# Mutating an antibody Fv against a streptococcal PTS protein

The target was the PRD domain/PTS system IIA domain-containing protein of Streptococcus merionis, or possibly one domain of it.

Target sequence: MRFRSSSQKNFPIYYPMLNQHFNSKEDLLVETSKKLEDEGFVTNKFSESLLERERLGSTEFPLGVAIPHGKPSFVNKTFVAVITLITKIKWYESFVDTIFLVGIAKKDMEWTREIVSNIYRFINDKEELKKLKNKKSNKEVVKILYGKN

Starting Fv, numbered sequentially along each chain: VH: EVQLVESGGALVQPGRSLRLSCAASGFIFILNGMHWVRQAPGKGLEWVSGIGYGGGNGGYADSVKGRFTISRDNAKNSLYLQVNSLRAEDTALYYCVKDLWGFFLPTPDGMHLYYWGQGTLVTVSS VL: DIVMTQFPLSLPVTPGEPASISCRSSQSLLYDGEDDYLDWYLQKPGQSPQLLIYLDSLRASGVPDRFSGSGSGTDFTLKISRVEAEDVGVYYCMQSLGPATFGQGTRLEIK

Backbone model:
Amino acid sequence: MRFRSSSQKNFPIYYPMLNQHFNSKEDLLVETSKKLEDEGFVTNKFSESLLERERLGSTEFPLGVAIPHGKPSFVNKTFVAVITLITKIKWYESFVDTIFLVGIAKKDMEWTREIVSNIYRFINDKEELKKLKNKKSNKEVVKILYGKN
Amino acid sequence: EVQLVESGGALVQPGRSLRLSCAASGFIFILNGMHWVRQAPGKGLEWVSGIGYGGGNGGYADSVKGRFTISRDNAKNSLYLQVNSLRAEDTALYYCVKDLWGFFLPTPDGMHLYYWGQGTLVTVSS
Amino acid sequence: DIVMTQFPLSLPVTPGEPASISCRSSQSLLYDGEDDYLDWYLQKPGQSPQLLIYLDSLRASGVPDRFSGSGSGTDFTLKISRVEAEDVGVYYCMQSLGPATFGQGTRLEIK
């Protein structure tokens, strides 16, 4: 089951949103979902599925990171939105400034392990996360996420 | 590759307790939902318990609620099932199972029991 | 608990012929009008179970296209278009809308 993702170019689609400001977790999830909907990544039901998931348990991780995600049924194109915040926001019990918002389409569910494992290297290593957060352009962030740095 | 190795099954008398363990490798353990499924000799499959990524929220089949406790140690990449007040009907091969969709507890998006270990046998007999 | 009932419990087949296994749930497995939370598993002799079909109709990786799932709500069918000798074993349906429950199993065997 391994290595098929390594031969696929531009998968998943990384969607950078750098240096953003949001007042709350809920605003971030709803507004980001609307932007993704307008660009054809998700349906209009995706935002509530994000909120429903948050109610089941926290999606926060160490190092000020969160990995929210929604239902595969409401995802048209598999993506990871990479959101960095100017000002940290409270997520559950802690504050976050880096969000990996994940949408995996039903047809791509078997790639979940690979997609999430790639994100995990950035939340398990302070130096890798710093490299990501220090990038100023969308192109540079995407390059790091595909393993080009 | 994903590997799940169960241990801790034994022959015990009714009313006793055991702790089943599952050593996991080949994936990032903390990011994955895990389950226990059992199969009595010559019988079908029964989901016993599941636990989401990060731990904390265990789900249980009605047949084991209050007697069984699922837990995980993410530093050791290990899943546990504490099985208390054992009864003859708990006799089964106990499988450790990794969910396909790695972020969810037994979740509203369903569970999909993708990678199975070989099982550890619990026999409850007087 | 949601009760899952399989039919038949025993299914002798001749290699090369089609096979069909039915599964009925005690309540609808359709969530949000979108997905039926019904999976199919195969347990070959002496082996751990393996996932065949998830969400009613999606084949797991490596599963041959002779396996297909269909149905909705409470009634589901697993079809094998041409049974091969390697297909012998016990087939289980499982729901995961609530706490997961399996059907009793259908033993597929070669005549």

All structures and outcomes below were computed from models of the interface, and none was measured.

1. The first candidate combined light-chain Y54E, in the framework, with L55I, in CDR-L2, and ranked about the same as the starting design. Neither Fv could be placed reliably on the target, so no contacts were available to interpret the exchange of an aromatic ring for an acid, or the altered branching next to it. The starting design remained the baseline.

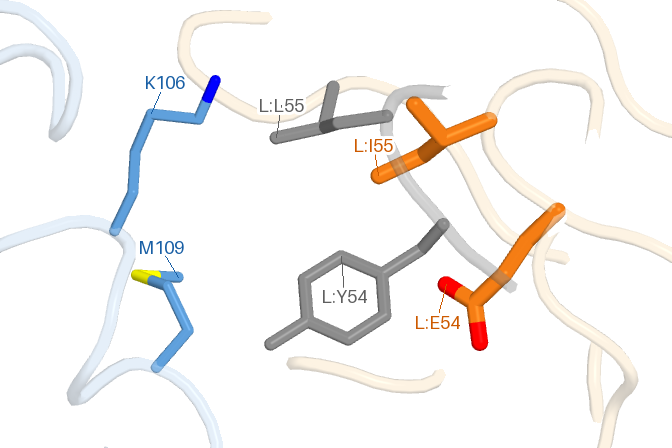
Light-chain Y54E and L55I are shown near target K106 and M109, with old side chains in gray, new ones in orange and target residues in blue. Each close-up shows one of several predicted models, with close polar atoms joined by dashes; a bond that most other predictions lack is treated as absent in the text.

2. Heavy-chain L100I was introduced with light-chain G33D, L58I and A60L, producing a large predicted gain. The previously uncertain complex now had a defined arrangement. In CDR-H3, heavy-chain I100 lay against target M109 and E110, while in CDR-L2, light-chain I58 met target K106 and light-chain L60 met target E110. Light-chain D33, in CDR-L1, had no consistent partner. Lysine and glutamate have hydrocarbon stems beneath their charged tips, so aliphatic side chains plausibly suited this helical stretch, although no single mutation could be credited. All four entered the new baseline.

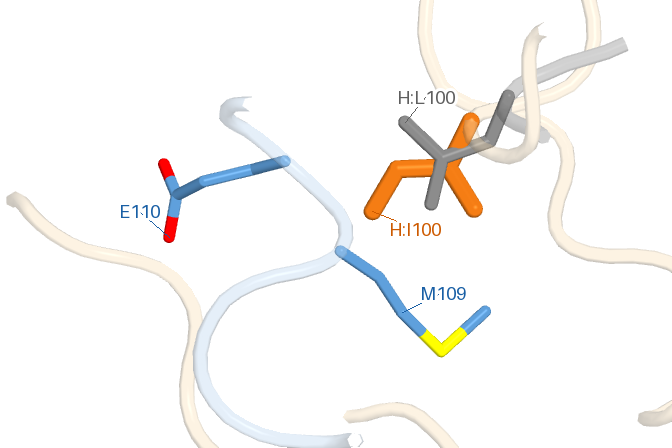
Heavy-chain L100I is shown beside target M109 and E110.

3. The reversion heavy-chain I100L, paired with light-chain Y37F, ranked worse. Leucine reached target M109 and E110 just as isoleucine had, and heavy-chain L31 and F103 even gained contacts with target V116 and I67, respectively. In CDR-L1, light-chain Y37 had grazed target K71, whereas phenylalanine, lacking the hydroxyl, made no lasting contact. These small differences did not clearly explain the loss, and the baseline was kept.

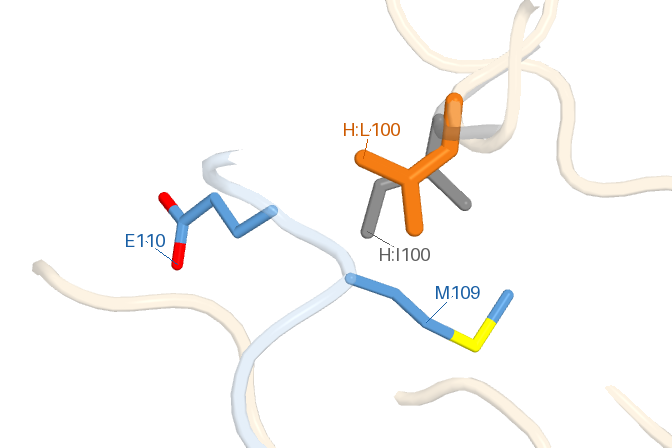
Heavy-chain I100L appears with target M109 and E110.

4. With heavy-chain D109S and light-chain Y31D, predicted affinity rose. Heavy-chain D109, in CDR-H3, had rested on target P72, and light-chain Y31, in CDR-L1, had brushed target K71, but neither replacement held a steady contact. Nearby, light-chain D33 formed a salt bridge with target K71 and took over contact with target F74 from light-chain E34, which also lost its salt bridge to target K45. Heavy-chain F104 exchanged packing against target R53 for a backbone hydrogen bond to it. The benefit therefore seemed indirect, arising from rearranged neighbors. Both mutations were carried forward.

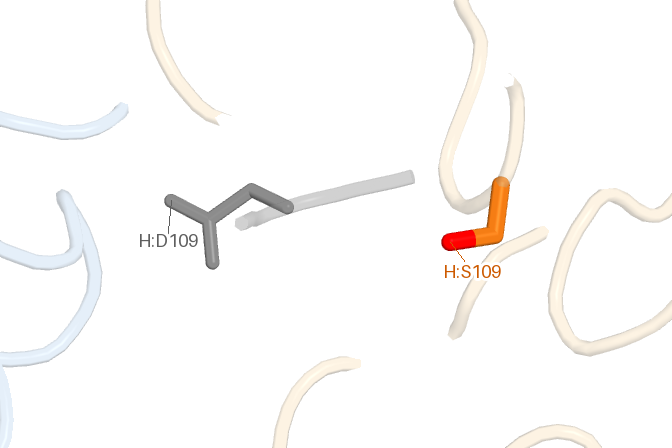
Heavy-chain D109S is shown with the old binder overlaid on the new pose and no target residue near enough to draw.

5. Heavy-chain F103A and light-chain S61P together caused a large predicted loss. In the baseline, heavy-chain F103 extended from CDR-H3 to target I67, H69 and V116. Light-chain S61, in CDR-L2, hydrogen-bonded to target E110 through both backbone and side chain and touched target W111. Alanine removed the aromatic ring, and proline offered neither a hydroxyl nor a backbone NH. Either change could explain why the candidate no longer had a credible binding mode. It was discarded.

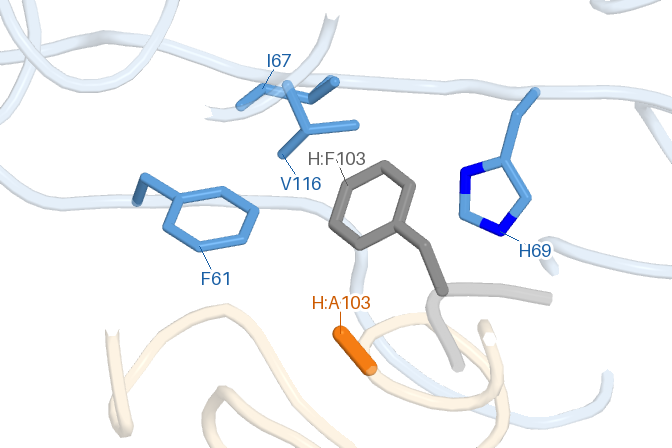
Heavy-chain F103A is drawn among target F61, I67, H69 and V116.

6. The candidate carrying heavy-chain W101Y and light-chain L60P was predicted to bind worse. In CDR-H3, tyrosine preserved the tryptophan's contacts with target P72, I104, M109 and T112. Proline, however, only skimmed target E110, where leucine had fitted closely, and the adjacent light-chain S61 lost touch with target W111. This pattern suggested that the short, rigid proline was the costlier mutation, though the two were not separated. Neither was retained.

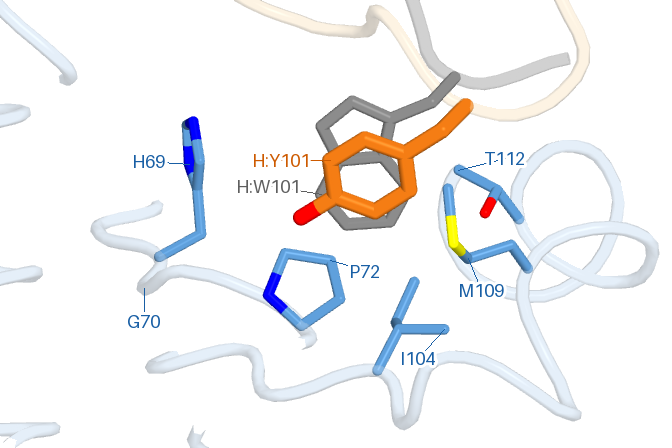
Heavy-chain W101Y is shown with target H69, G70, P72, I104, M109 and T112.

7. Heavy-chain I28L with light-chain L55Q ranked far worse. Heavy-chain I28, in CDR-H1, had sat against S117 and Y120 on a target helix, and light-chain L55 had lain along target K106. After mutation, the Fv had no dependable placement. Moving the branch point in the heavy-chain residue may have spoiled its fit, or the polar glutamine may have been a poor partner for the lysine's stem. The baseline stood.

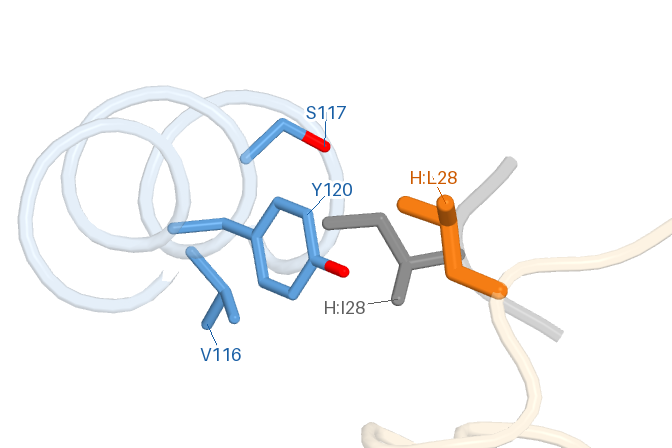
Heavy-chain I28L appears beside target V116, S117 and Y120.

8. When heavy-chain H112N and Y114N were made in CDR-H3, predicted affinity fell sharply. Heavy-chain residue 112 made only glancing contact with target M109 in either form. Heavy-chain Y114 had leaned on target E110, and the smaller asparagine did not, which suggested that the ring provided useful surface. Elsewhere, heavy-chain F104 lost its hydrogen bond to target R53, and heavy-chain P106 left target L56. New contacts from light-chain D35 to target S73 and from light-chain L55 to target M109 evidently did not compensate, and both mutations were dropped.

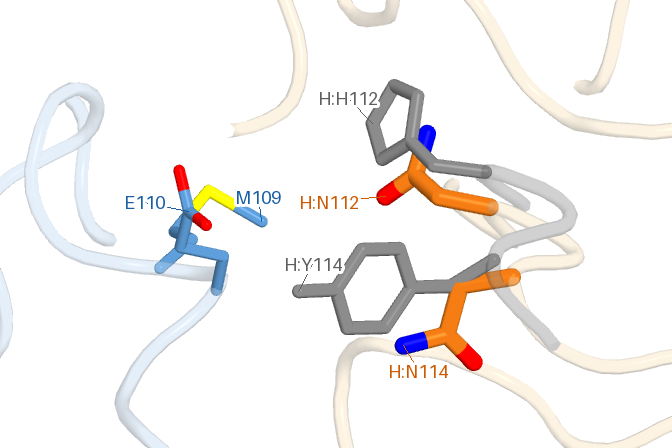
Heavy-chain H112N and Y114N are shown near target M109 and E110.

9. Heavy-chain F103I and Y114D gave a predicted loss. Isoleucine kept the phenylalanine's contact with target V116 but missed target I67 and H69. Aspartate gave up the tyrosine's contact with target E110, whose negative charge may also have repelled it. Although heavy-chain L31 reached target V116, heavy-chain K98 came close to the like-charged target R113. The hydrogen bond from heavy-chain F104 to target R53 disappeared, as did the contact of light-chain S61 with target W111. Removing either ring could have contributed, and the baseline was unchanged.

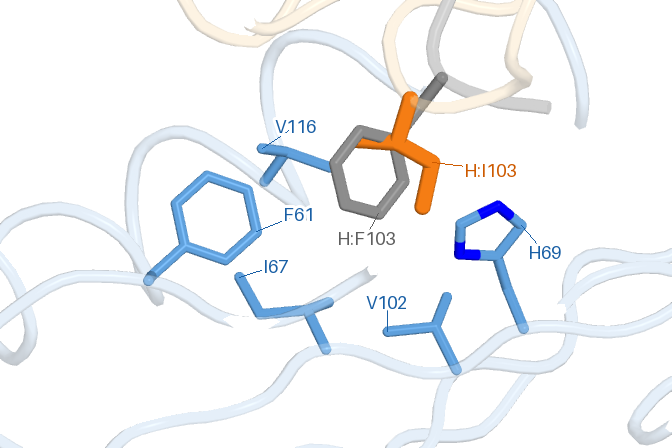
Heavy-chain F103I is drawn with target F61, I67, H69, V102 and V116.

10. Light-chain D35L and S61G yielded a candidate predicted to bind far worse. Light-chain D35, in CDR-L1, had lain against target K106 and formed a salt bridge with it, which uncharged leucine could not do. Glycine removed the serine side chain that bonded to target E110 and probably loosened the backbone. No convincing complex was obtained, consistent with a need for at least one of these polar anchors. The candidate was set aside.

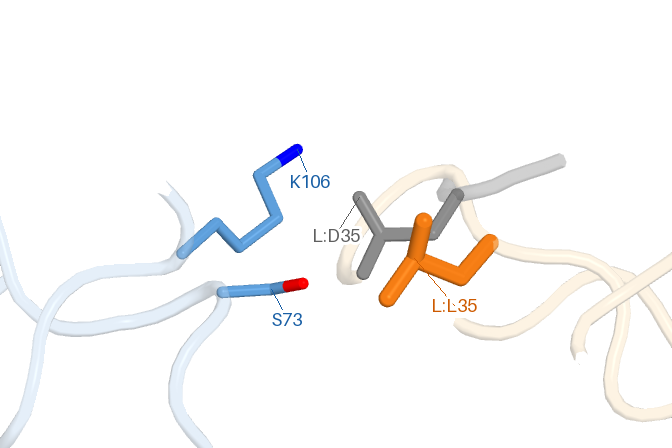
Light-chain D35L is shown with target S73 and K106.

11. A large predicted loss followed light-chain Y54A and L55I. Light-chain Y54 had hydrogen-bonded to the backbone of target K106 while touching target M109, and alanine kept only the methionine contact. Isoleucine still met target K106, as leucine had. The Fv shifted, separating light-chain S61 from target W111 and breaking its side-chain bond to target E110, along with the bond from heavy-chain F104 to target R53. Light-chain D35 gained a hydrogen bond to target S73. The tyrosine may thus have helped set the binding orientation. Neither mutation was kept.

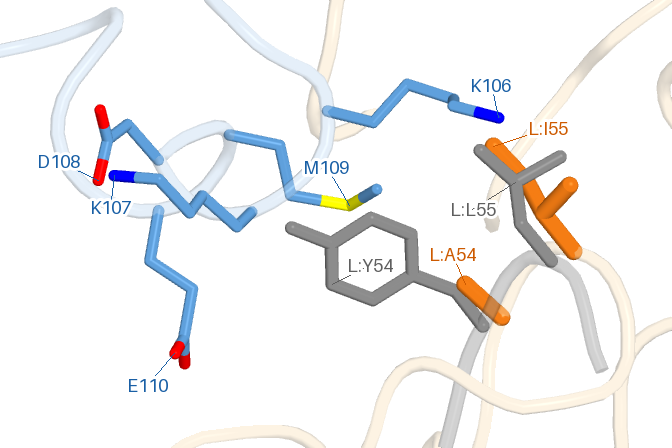
Light-chain Y54A and L55I appear alongside target K106 through E110.

12. Light-chain Y54I, combined with R59E in CDR-L2, ranked far worse. Isoleucine maintained contact with target M109 but could not hydrogen-bond to the backbone of target K106, and light-chain D35 again picked up target S73. Light-chain residue 59 had no stable partner before or after, although its charge reversal could have acted at a distance. Together with the alanine candidate, this implied that nonpolar contact alone did not replace the tyrosine. The baseline was retained.

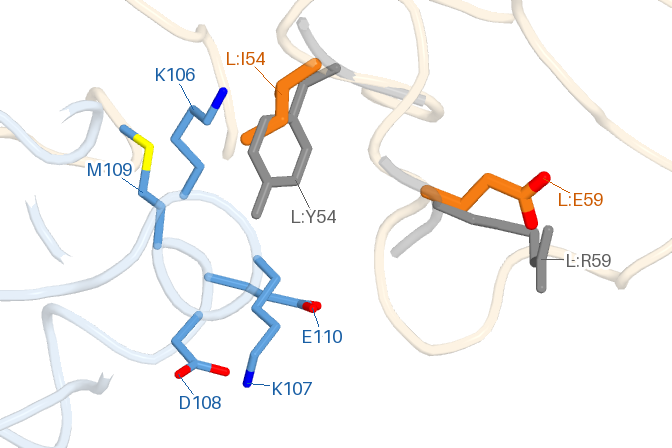
Light-chain Y54I and R59E are shown with target K106 through E110.

13. With heavy-chain L105M and light-chain L60Q, predicted affinity fell steeply. In CDR-H3, methionine just reached target R53, where leucine had made no regular contact. Glutamine lost the hold of light-chain L60 on target E110. The Fv moved, taking heavy-chain V2, G26 and F27 away from target R113. Heavy-chain I30 and L31 found target F61 and V116, and light-chain D35 bonded to target S73, apparently without making up the difference. As with proline earlier, replacing light-chain L60 was a plausible but unproven cause. Both mutations were rejected.

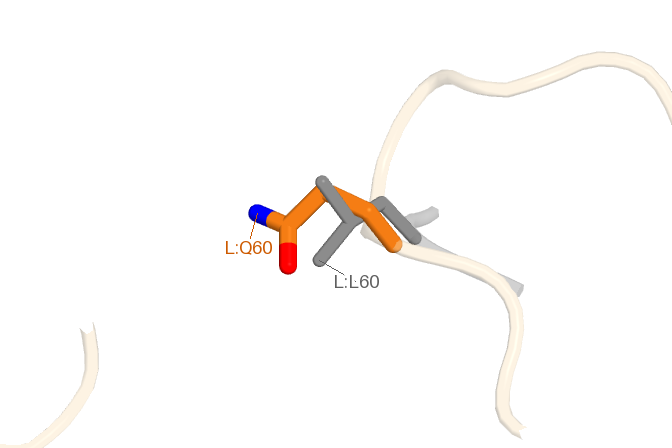
Light-chain L60Q is shown with the old binder superimposed on the new pose and no target residue within drawing range.

14. Heavy-chain I28V and N32S, both in CDR-H1, produced a predicted gain. Valine kept the isoleucine's contacts with target S117 and Y120 and added target V116. Heavy-chain residue 32 did not engage the target consistently in either form. Heavy-chain I30 now met target Y120, heavy-chain L31 met target V116, and heavy-chain Y115 hydrogen-bonded to target R113, while heavy-chain P106 released target L56. The smaller side chains may have let the loop settle closer to the helix, with valine preserving the β-branching that leucine had lacked. Both mutations joined the baseline.

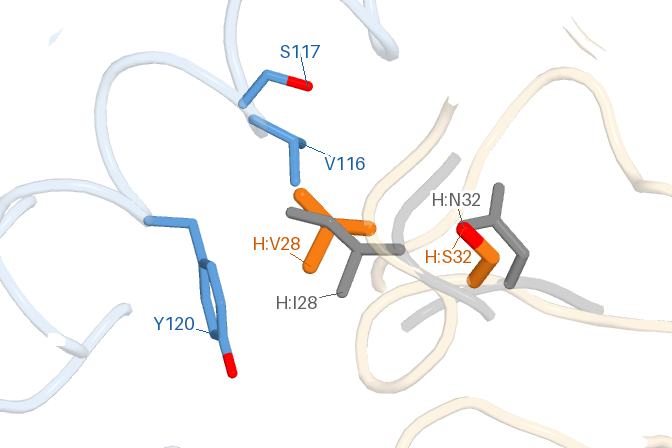
Heavy-chain I28V and N32S are drawn near target V116, S117 and Y120.

15. Heavy-chain W101L and P106T left predicted affinity essentially unchanged. Leucine retained the contact with target M109 but lost the tryptophan's reach to target P72, I104 and T112. Threonine, farther along CDR-H3, touched target L56, which the baseline proline did not. The effects may have offset each other, or the broad tryptophan contact may have mattered less than its size suggested. The baseline stayed in place.

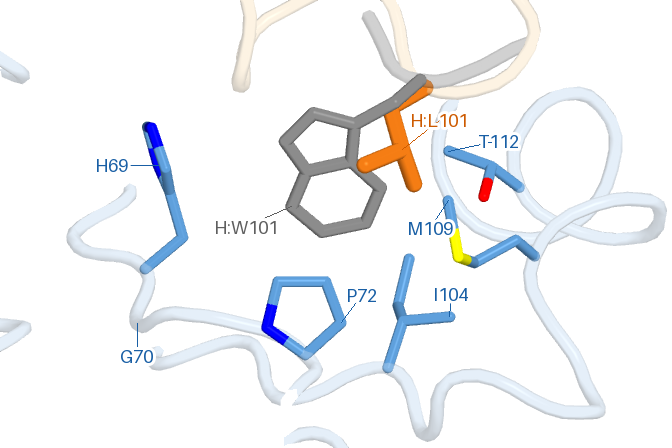
Heavy-chain W101L is shown among target H69, G70, P72, I104, M109 and T112.

The best design was candidate 14, which ranked far better than the start and had a confidently predicted interface. It carried heavy-chain I28V, N32S, L100I and D109S, and light-chain Y31D, G33D, L58I and A60L.

Final sequence: VH: EVQLVESGGALVQPGRSLRLSCAASGFVFILSGMHWVRQAPGKGLEWVSGIGYGGGNGGYADSVKGRFTISRDNAKNSLYLQVNSLRAEDTALYYCVKDIWGFFLPTPSGMHLYYWGQGTLVTVSS VL: DIVMTQFPLSLPVTPGEPASISCRSSQSLLDDDEDDYLDWYLQKPGQSPQLLIYLDSIRLSGVPDRFSGSGSGTDFTLKISRVEAEDVGVYYCMQSLGPATFGQGTRLEIK

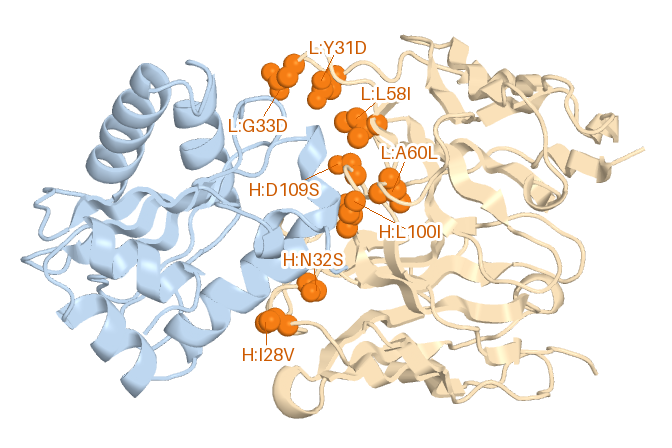
The whole final complex is shown with the target in pale blue, the binder in pale orange and side chains that differ from the start as orange spheres.

The predictions favored a binder that covered the helical stretch from target K106 to W111 with nonpolar side chains and well-placed hydrogen bonds. Aliphatic residues at heavy-chain 100 and light-chain 55, 58 and 60, with the ring of heavy-chain Y114, supplied the packing. Light-chain Y54 bonded to the backbone of target K106, and light-chain S61 to target E110. Acidic CDR-L1 residues suited the target's lysines: in the final model, light-chain D31 and D33 paired with target K71, and light-chain D35 with target K106.

On the heavy-chain side, the models favored an aromatic residue at 103 against target I67, H69 and V116, and a compact β-branched residue at 28 against target V116, S117 and Y120. Heavy-chain V2, G26, F27 and Y115 surrounded target R113, and heavy-chain Y53 bonded to target R53 and S58, though these binder positions were never varied.

The predictions disfavored candidates that removed the rings of heavy-chain F103 or Y114, stripped the polar groups from light-chain D35, Y54 or S61, or put proline or glutamine in place of the CDR-L2 leucines. Because mutations were always made in combination, each of these preferences remained an inference.